Mutating a nanobody against a Rhizobacter Hpt domain-containing protein

The target was an Hpt domain-containing protein from an unclassified Rhizobacter.

Target sequence: MNFPKVTFDTRRALADFDGDADSIAKVLLAFLEDLDTGRTALEDAPARGRAAYAAVLHELANSLESIWCFDAGRRVREIERSCHGGEVLDTVLVQHEVTQLLEAAADGAREWLRQRFS

Starting nanobody, numbered sequentially rather than by an antibody scheme: QVQLQESGGGLVQPGGSLRLSCAASGLTSSDAIMGWFRQAPGKEREFVAMIYWGRKWTDYADSVKGRFTISRDNGKNTVYLQMDSLKPEDTAVYYCAADELSNNFTSEGEPNLSWGQGTQVTVSS

Computed backbone of the complex, before any changes:
């Protein structure tokens, strides 16, 4: 089974921090430290209603963009827009897709940090 | 400059345990990543475990999850690797590494890394 792959715009990360790779690492660490909070928020959100779900998706998309994971962030924002548009969502499929994107981003962030030692 | 001294390596039987220590001197940043890497003969050095010095975040290679535990001593600049259920495949030189997140990086944007000299772990019957 192939898991979804995510990409990181590492050139944009370096540009955003004027080549300061240490600051980039601190951003990645912050994302990883908040991951359990994000997972819990995603798990709980559908039961709280559509507006709460859209708000969680909004914040997750922001978090993905903050680590330069723009394709995954864009996909989560598309799903958020569907919530706002009143479209019928298959919550099981949406939860699975968003969880897979979040986990792939977390795996990539960990790998990015490990590569500092290469 | 950070200097790293590993200890605790040795010869053990399969299924045995060892505890590696890495004493750091000269560490000035509370925002450091410290970790363990290993290199078996004829192989490339590989990641084993990391700990973020400023927080309790840890990470492990899949091959050691559930068997190895990285930790730190709050009163000392020392990182430990507890290795349980050792296998012959764990035989390697184990290196401690420190990555100070001090915003002092090379002109190429590379991190400021320090490495120990390594300690041998041999798992053999």
């Amino acid at each position: 089974m192939n898991f979804p792959k995510v990409t990181f715009d590492t050139r944009r990360a370096l540009a955003d921090f004027d080549g300061d790779a240490d600051s980039i690492a601190k951003v990645l660490l912050a994302f990883l430290e908040d991951l359990d909070t994000g997972r819990t928020a995603l798990e709980d959100a559908p039961a709280r209603g559509r507006a709460a779900y859209a708000a969680v998706l909004h914040e997750l998309a922001n978090s993905l963009e903050s680590i330069w994971c723009f394709d995954a962030g864009r996909r989560v924002r598309e799903i958020e827009r569907s919530c706002h548009g009143g479209e019928v969502l298959d919550t099981v499929l949406v939860q699975h897709e968003v969880t897979q994107l979040l986990e792939a981003a977390a795996d990539g962030a960990r790998e990015w940090l490990r590569q500092r030692f290469s | 400059q950070v200097q790293l001294q590993e200890s605790g390596g040795g010869l053990v039987q399969p299924g045995g345990s060892l505890r590696l220590s890495c004493a750091a001197s000269g560490l000035t940043s509370s925002d450091a990543i410290m970790g363990w890497f290993r290199q078996a003969p004829g192989k490339e050095r590989e990641f084993v475990a990391m700990i973020y010095w400023g927080r309790k975040w840890t990470d492990y290679a899949d091959s050691v999850k559930g068997r190895f535990t990285i930790s730190r001593d709050n009163g000392k600049n020392t990182v430990y690797l507890q290795m349980d259920s050792l296998k012959p495949e764990d035989t390697a030189v184990y290196y401690c590494a420190a990555d100070e997140l001090s915003n002092n990086f090379t002109s190429e944007g590379e991190p400021n890394l320090s490495w120990g000299q390594g300690t041998q772990v041999t798992v053999s019957s």

All structures and effects here came from a predictive model, and real binding may differ.

The first variant combined p.Arg55Gly in CDR2 with p.Asn103Gly in CDR3, and predicted affinity was about the same as for the parent, the starting nanobody. Arg55 gave up its salt bridge to target Glu33, but binder Lys56 and Trp57 gained backbone hydrogen bonds to that glutamate. Position 103 traded a hydrogen bond to target Lys26 for a backbone one to Asp22. Gains and losses may have cancelled, and the parent stayed.

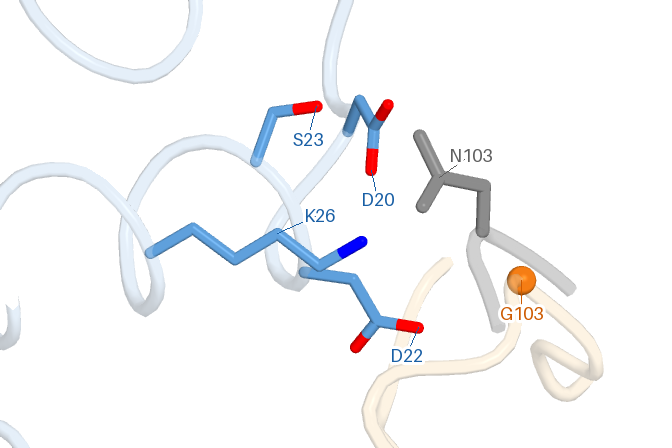
The p.Asn103Gly site with target Asp20, Asp22, Ser23 and Lys26, showing the old side chain in gray, the new in orange and target residues in blue. Only one of the repeated predictions is pictured each time, with dashes for its possible hydrogen bonds; the text goes by what most predictions agree on, which may be fewer bonds.

With p.Leu101Gln in CDR3, the predicted effect was strongly negative. Leu101 had rested against target Ala25 and Lys26, with a backbone hydrogen bond to the latter. The variant could not be placed reliably on the target. Alanine and the hydrocarbon stem of lysine offer a nonpolar surface, which probably suited leucine better than an amide.

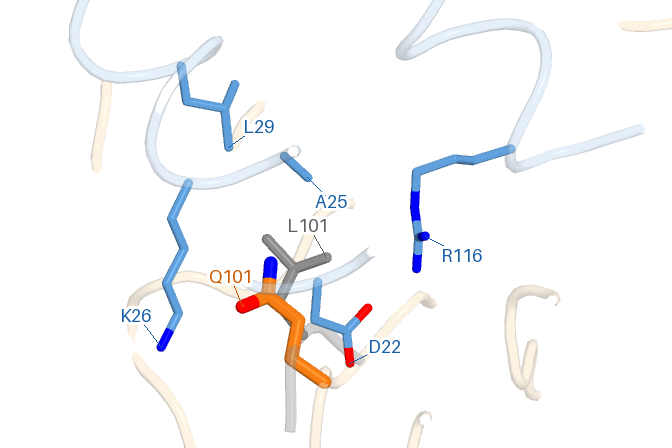
The p.Leu101Gln site with target Asp22, Ala25, Lys26, Leu29 and Arg116.

Next door, p.Glu100Gly was predicted to impair binding severely. Glu100 had only grazed target Asp22, so its own contacts explained little. Binder Leu101 lost its contact with Ala25, and the flexible glycine may have loosened the loop.

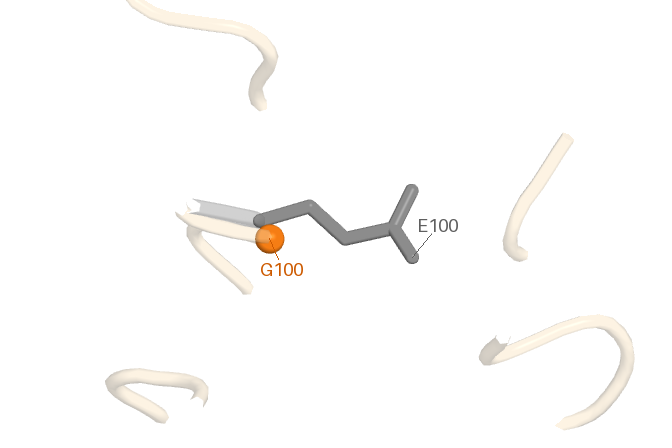
The p.Glu100Gly site, with no target residue near enough to draw.

For p.Leu101Lys, predicted affinity was far lower. As with glutamine, no dependable binding arrangement emerged to replace leucine's contacts with target Ala25 and Lys26. Both results suggested a need for a hydrophobic side chain, and lysine may also have been repelled by Lys26.

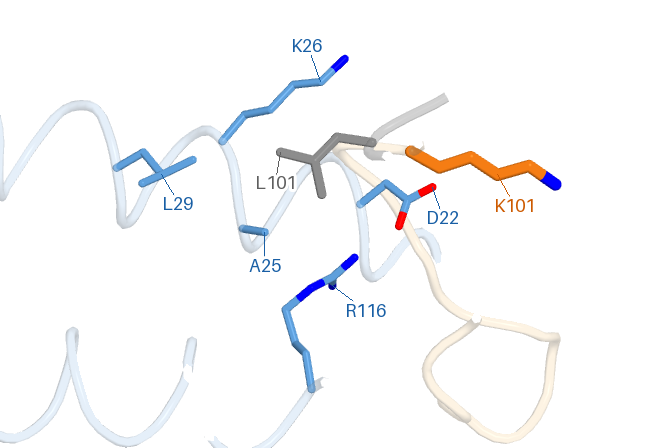
The p.Leu101Lys variant laid onto the parent's pose, with target Asp22, Ala25, Lys26, Leu29 and Arg116.

Pairing p.Tyr52Phe in CDR2 with p.Leu113Arg in CDR3 was expected to reduce affinity greatly. Without the hydroxyl, residue 52 kept target Leu29 but lost Glu33. The new arginine still lay against target Phe117 and hydrogen-bonded to its backbone. Framework Phe37 and Phe47 picked up contacts at the target's C-terminus, while binder Asp59 lost Arg110 and its salt bridge to Arg114, and Ala97 lost Phe117. The interface seemed to have shifted, though neither mutation could be singled out.

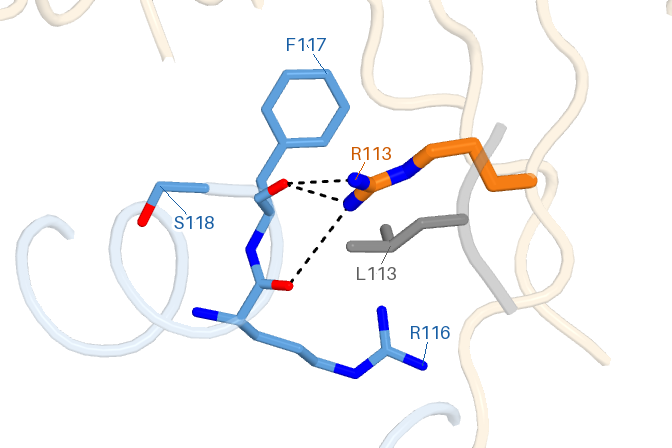
The p.Leu113Arg site with target Arg116, Phe117 and Ser118.

In CDR1, p.Ile33Met had a negative predicted effect. Ile33 had bridged target Leu29 and Phe117. Methionine kept Leu29 but reached target Leu113 in place of Phe117, and binder Leu101 lost Ala25. Both residues are hydrophobic, so isoleucine's compact, branched shape probably mattered.

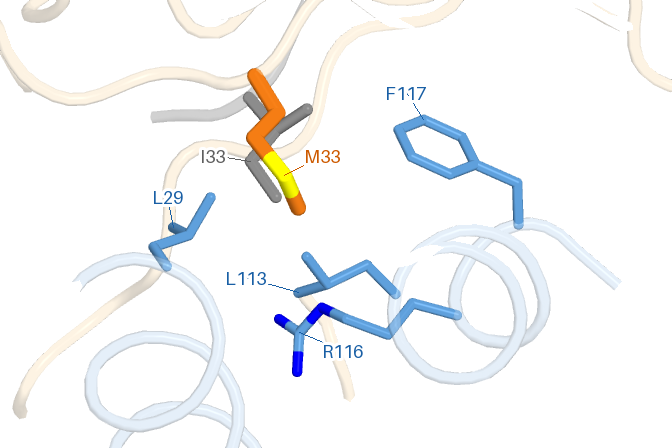
The p.Ile33Met site with target Leu29, Leu113, Arg116 and Phe117.

A variant carrying p.Tyr52Gly and the CDR3 mutation p.Pro111Leu had much lower predicted affinity. Glycine gave up the tyrosine's contacts with target Leu29 and Glu33, although binder Trp53 now reached Leu29. Arg55 lost its salt bridge to Glu33, and Leu101 lost Ala25. Leu111 only skimmed target Asp22 and Arg116, whereas proline had sat against Arg116. Losing either the aromatic ring or the rigid proline could have been responsible.

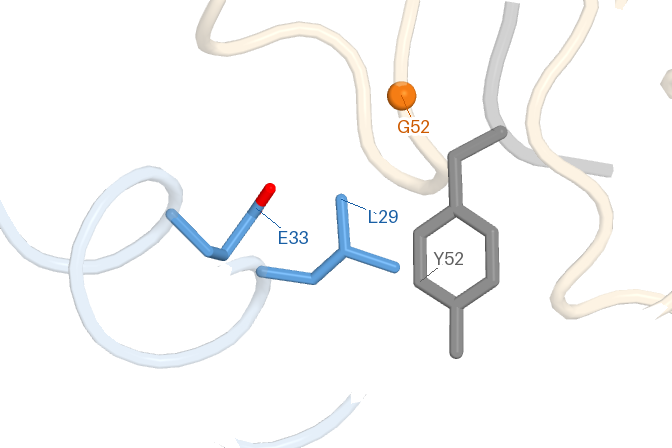
The p.Tyr52Gly site with target Leu29 and Glu33.

Together, p.Gly109His and p.Pro111Trp in CDR3 were predicted to impair binding heavily. Gly109 had brushed target Gly19 and Ala21, and Pro111 had met Arg116, but neither replacement held a consistent contact. Glycine and proline often set a loop's shape, which these bulky rings may have disturbed.

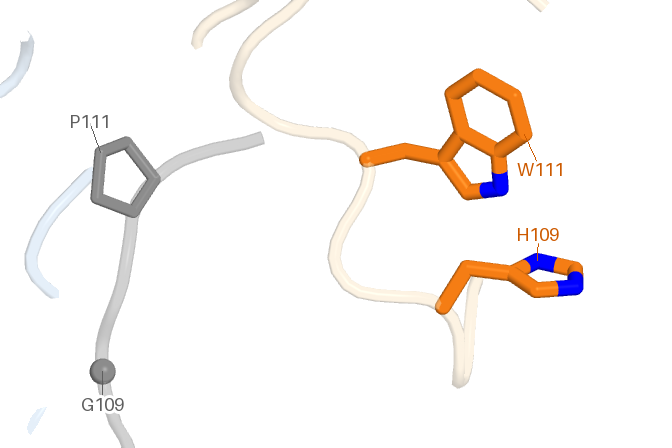
The p.Pro111Trp and p.Gly109His sites with the old binder laid onto the new pose, and no target residue near enough to draw.

Combining p.Arg55Gly with p.Thr106Lys in CDR3 was expected to enhance affinity. The salt bridge to target Glu33 again gave way to backbone hydrogen bonds from binder Lys56 and Trp57, and Trp57 now also leaned on Glu33. Leu101 lost its hydrogen bond to Lys26. Glycine may have let CDR2 settle closer to the helix. Position 106 had no persistent target contact before or after, so the contacts did not reveal its role. Both mutations were carried forward as the new parent.

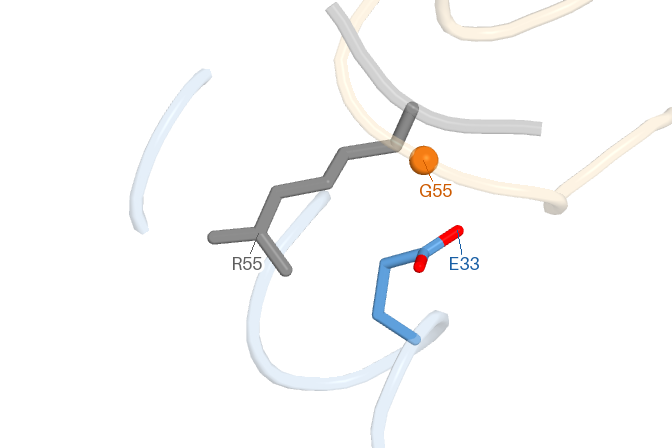
The p.Arg55Gly site with target Glu33.

On that parent, p.Ala97Glu at the base of CDR3 lowered predicted affinity. Glutamate still touched target Phe117, as alanine had, but framework Trp115 no longer did. A larger, charged group probably fitted poorly in the hydrophobic cluster around that ring, despite a new salt bridge from binder Lys106 to Asp22.

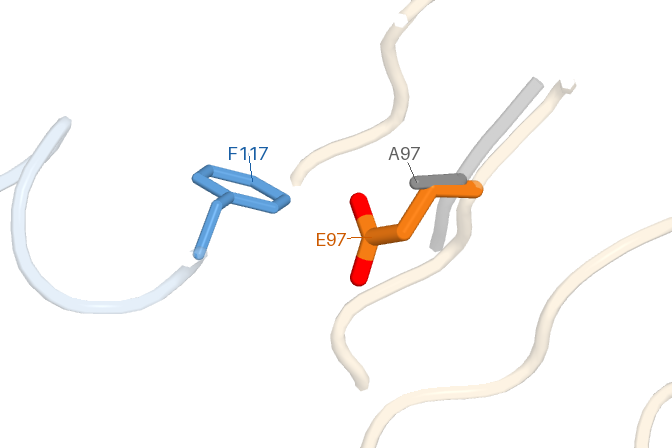
The p.Ala97Glu site with target Phe117.

Tried alone, p.Asn103Gly left predicted affinity essentially unchanged. Hydrogen bonds to target Ser23 and Lys26 were replaced by a backbone bond to Asp22, while binder Ser102 lost its own bond to Asp22. The asparagine side chain appeared dispensable, and the parent was retained.

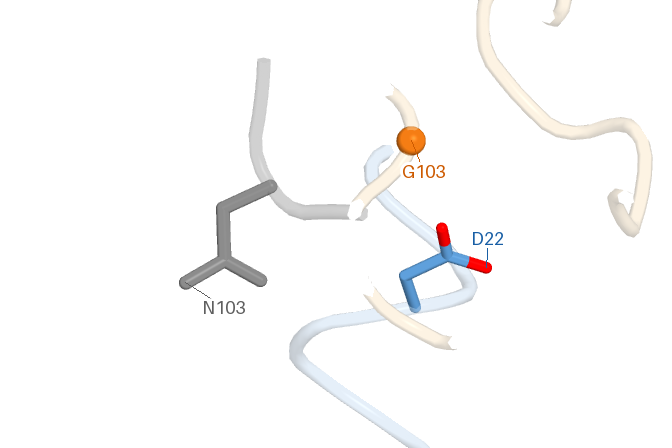
The p.Asn103Gly site with target Asp22, with the old binder laid onto the new pose.

The predicted effect of p.Asp31Gly in CDR1 was negative. It removed a salt bridge and close contact with target Lys26. Binder Leu101 regained its backbone bond to Lys26 but lost Ala25, and Tyr60 lost a backbone bond to Arg114. The charge pair was probably worth keeping.

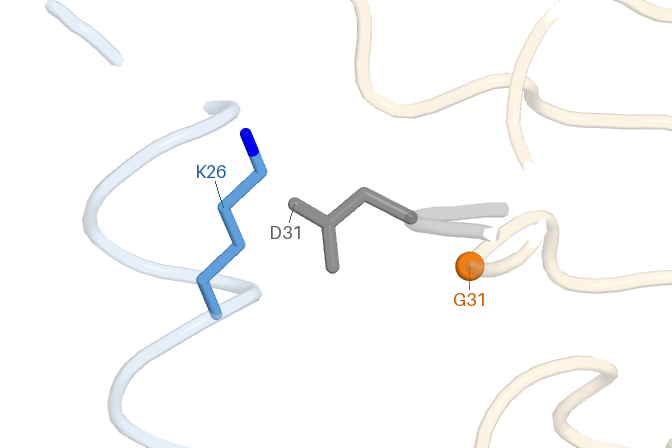
The p.Asp31Gly site with target Lys26.

With p.Ile33Gln in CDR1 and p.Asp99Ser in CDR3, predicted affinity fell steeply. No trustworthy complex was obtained. In the parent, both residues had touched target Phe117, with Ile33 also meeting Leu29 and Asp99 forming a salt bridge to Arg116. Serine would have removed an unfavorable like charge near target Asp22, but also that bridge, and glutamine brought polarity to a hydrophobic patch. Their shares of the loss could not be separated.

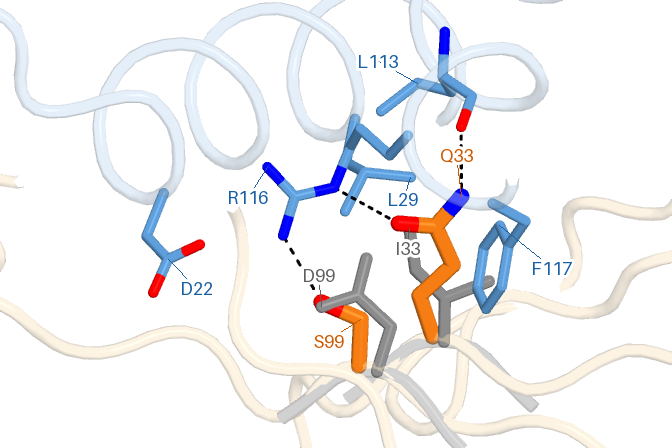
The p.Ile33Gln and p.Asp99Ser sites with target Asp22, Leu29, Leu113, Arg116 and Phe117.

In CDR2, p.Trp57Phe was predicted to improve binding. Phenylalanine retained target Leu29, Leu32 and Arg110 and the backbone hydrogen bond to Glu33, while shedding tryptophan's packing against Glu33 and target Leu113. Those losses did not explain the gain, though the smaller ring may have fitted more comfortably between the helices. This variant became the parent.

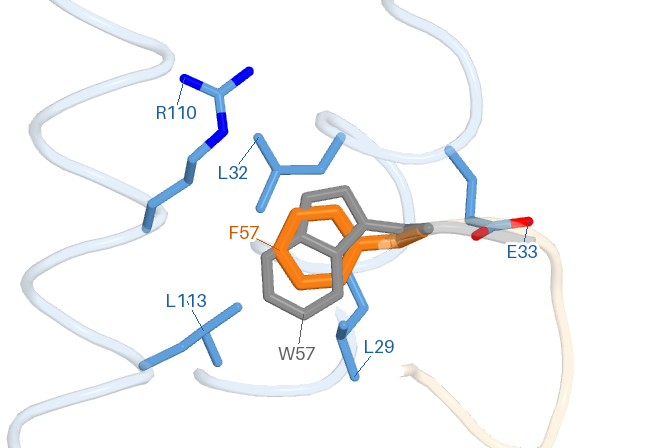
The p.Trp57Phe site with target Leu29, Leu32, Glu33, Arg110 and Leu113.

Also in CDR2, p.Tyr52Leu was expected to reduce affinity sharply. Leucine kept target Leu29 but lost Glu33. Every replacement of Tyr52 had lost that contact, and this one did so without a second mutation, suggesting that tyrosine's reach and polar tip mattered beyond hydrophobicity.

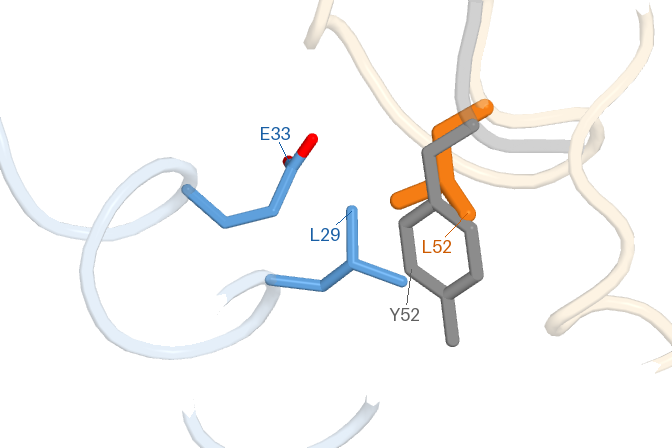
The p.Tyr52Leu site with target Leu29 and Glu33.

The best design carried p.Arg55Gly, p.Trp57Phe and p.Thr106Lys. Its interface was modelled with confidence, and its predicted affinity was far higher than at the start.

Final sequence: QVQLQESGGGLVQPGGSLRLSCAASGLTSSDAIMGWFRQAPGKEREFVAMIYWGGKFTDYADSVKGRFTISRDNGKNTVYLQMDSLKPEDTAVYYCAADELSNNFKSEGEPNLSWGQGTQVTVSS

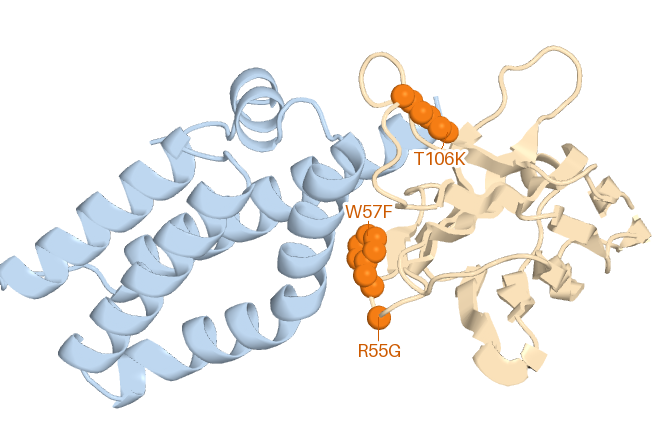
The final complex, with the target pale blue, the binder pale orange and side chains that differ from the start as orange spheres.

Overall, the predictions favored well-fitted hydrophobic side chains on the target's helices. Binder Ile33 spanned Leu29 and Phe117, and small Ala97 joined Phe37, Leu113 and Trp115 around Phe117. Leu101 covered target Ala25 and Lys26, and phenylalanine was preferred to tryptophan at 57, against Leu29, Leu32 and Arg110. Target Glu33 was well served by Tyr52 and the CDR2 backbone, without needing Arg55. The target's basic residues paired with binder aspartates: Lys26 with Asp31, Arg110 and Arg114 with Asp59, and Arg116 with Asp99, although only Asp31 was mutated alone.

The predictions argued against polar or charged residues at binder positions 97 and 101, methionine at 33, and replacing Tyr52 or stripping the side chain from Asp31 or Glu100. Bulky substitutions at Gly109 and Pro111 were also disfavored, though seen only in double mutants, whereas position 103 tolerated glycine.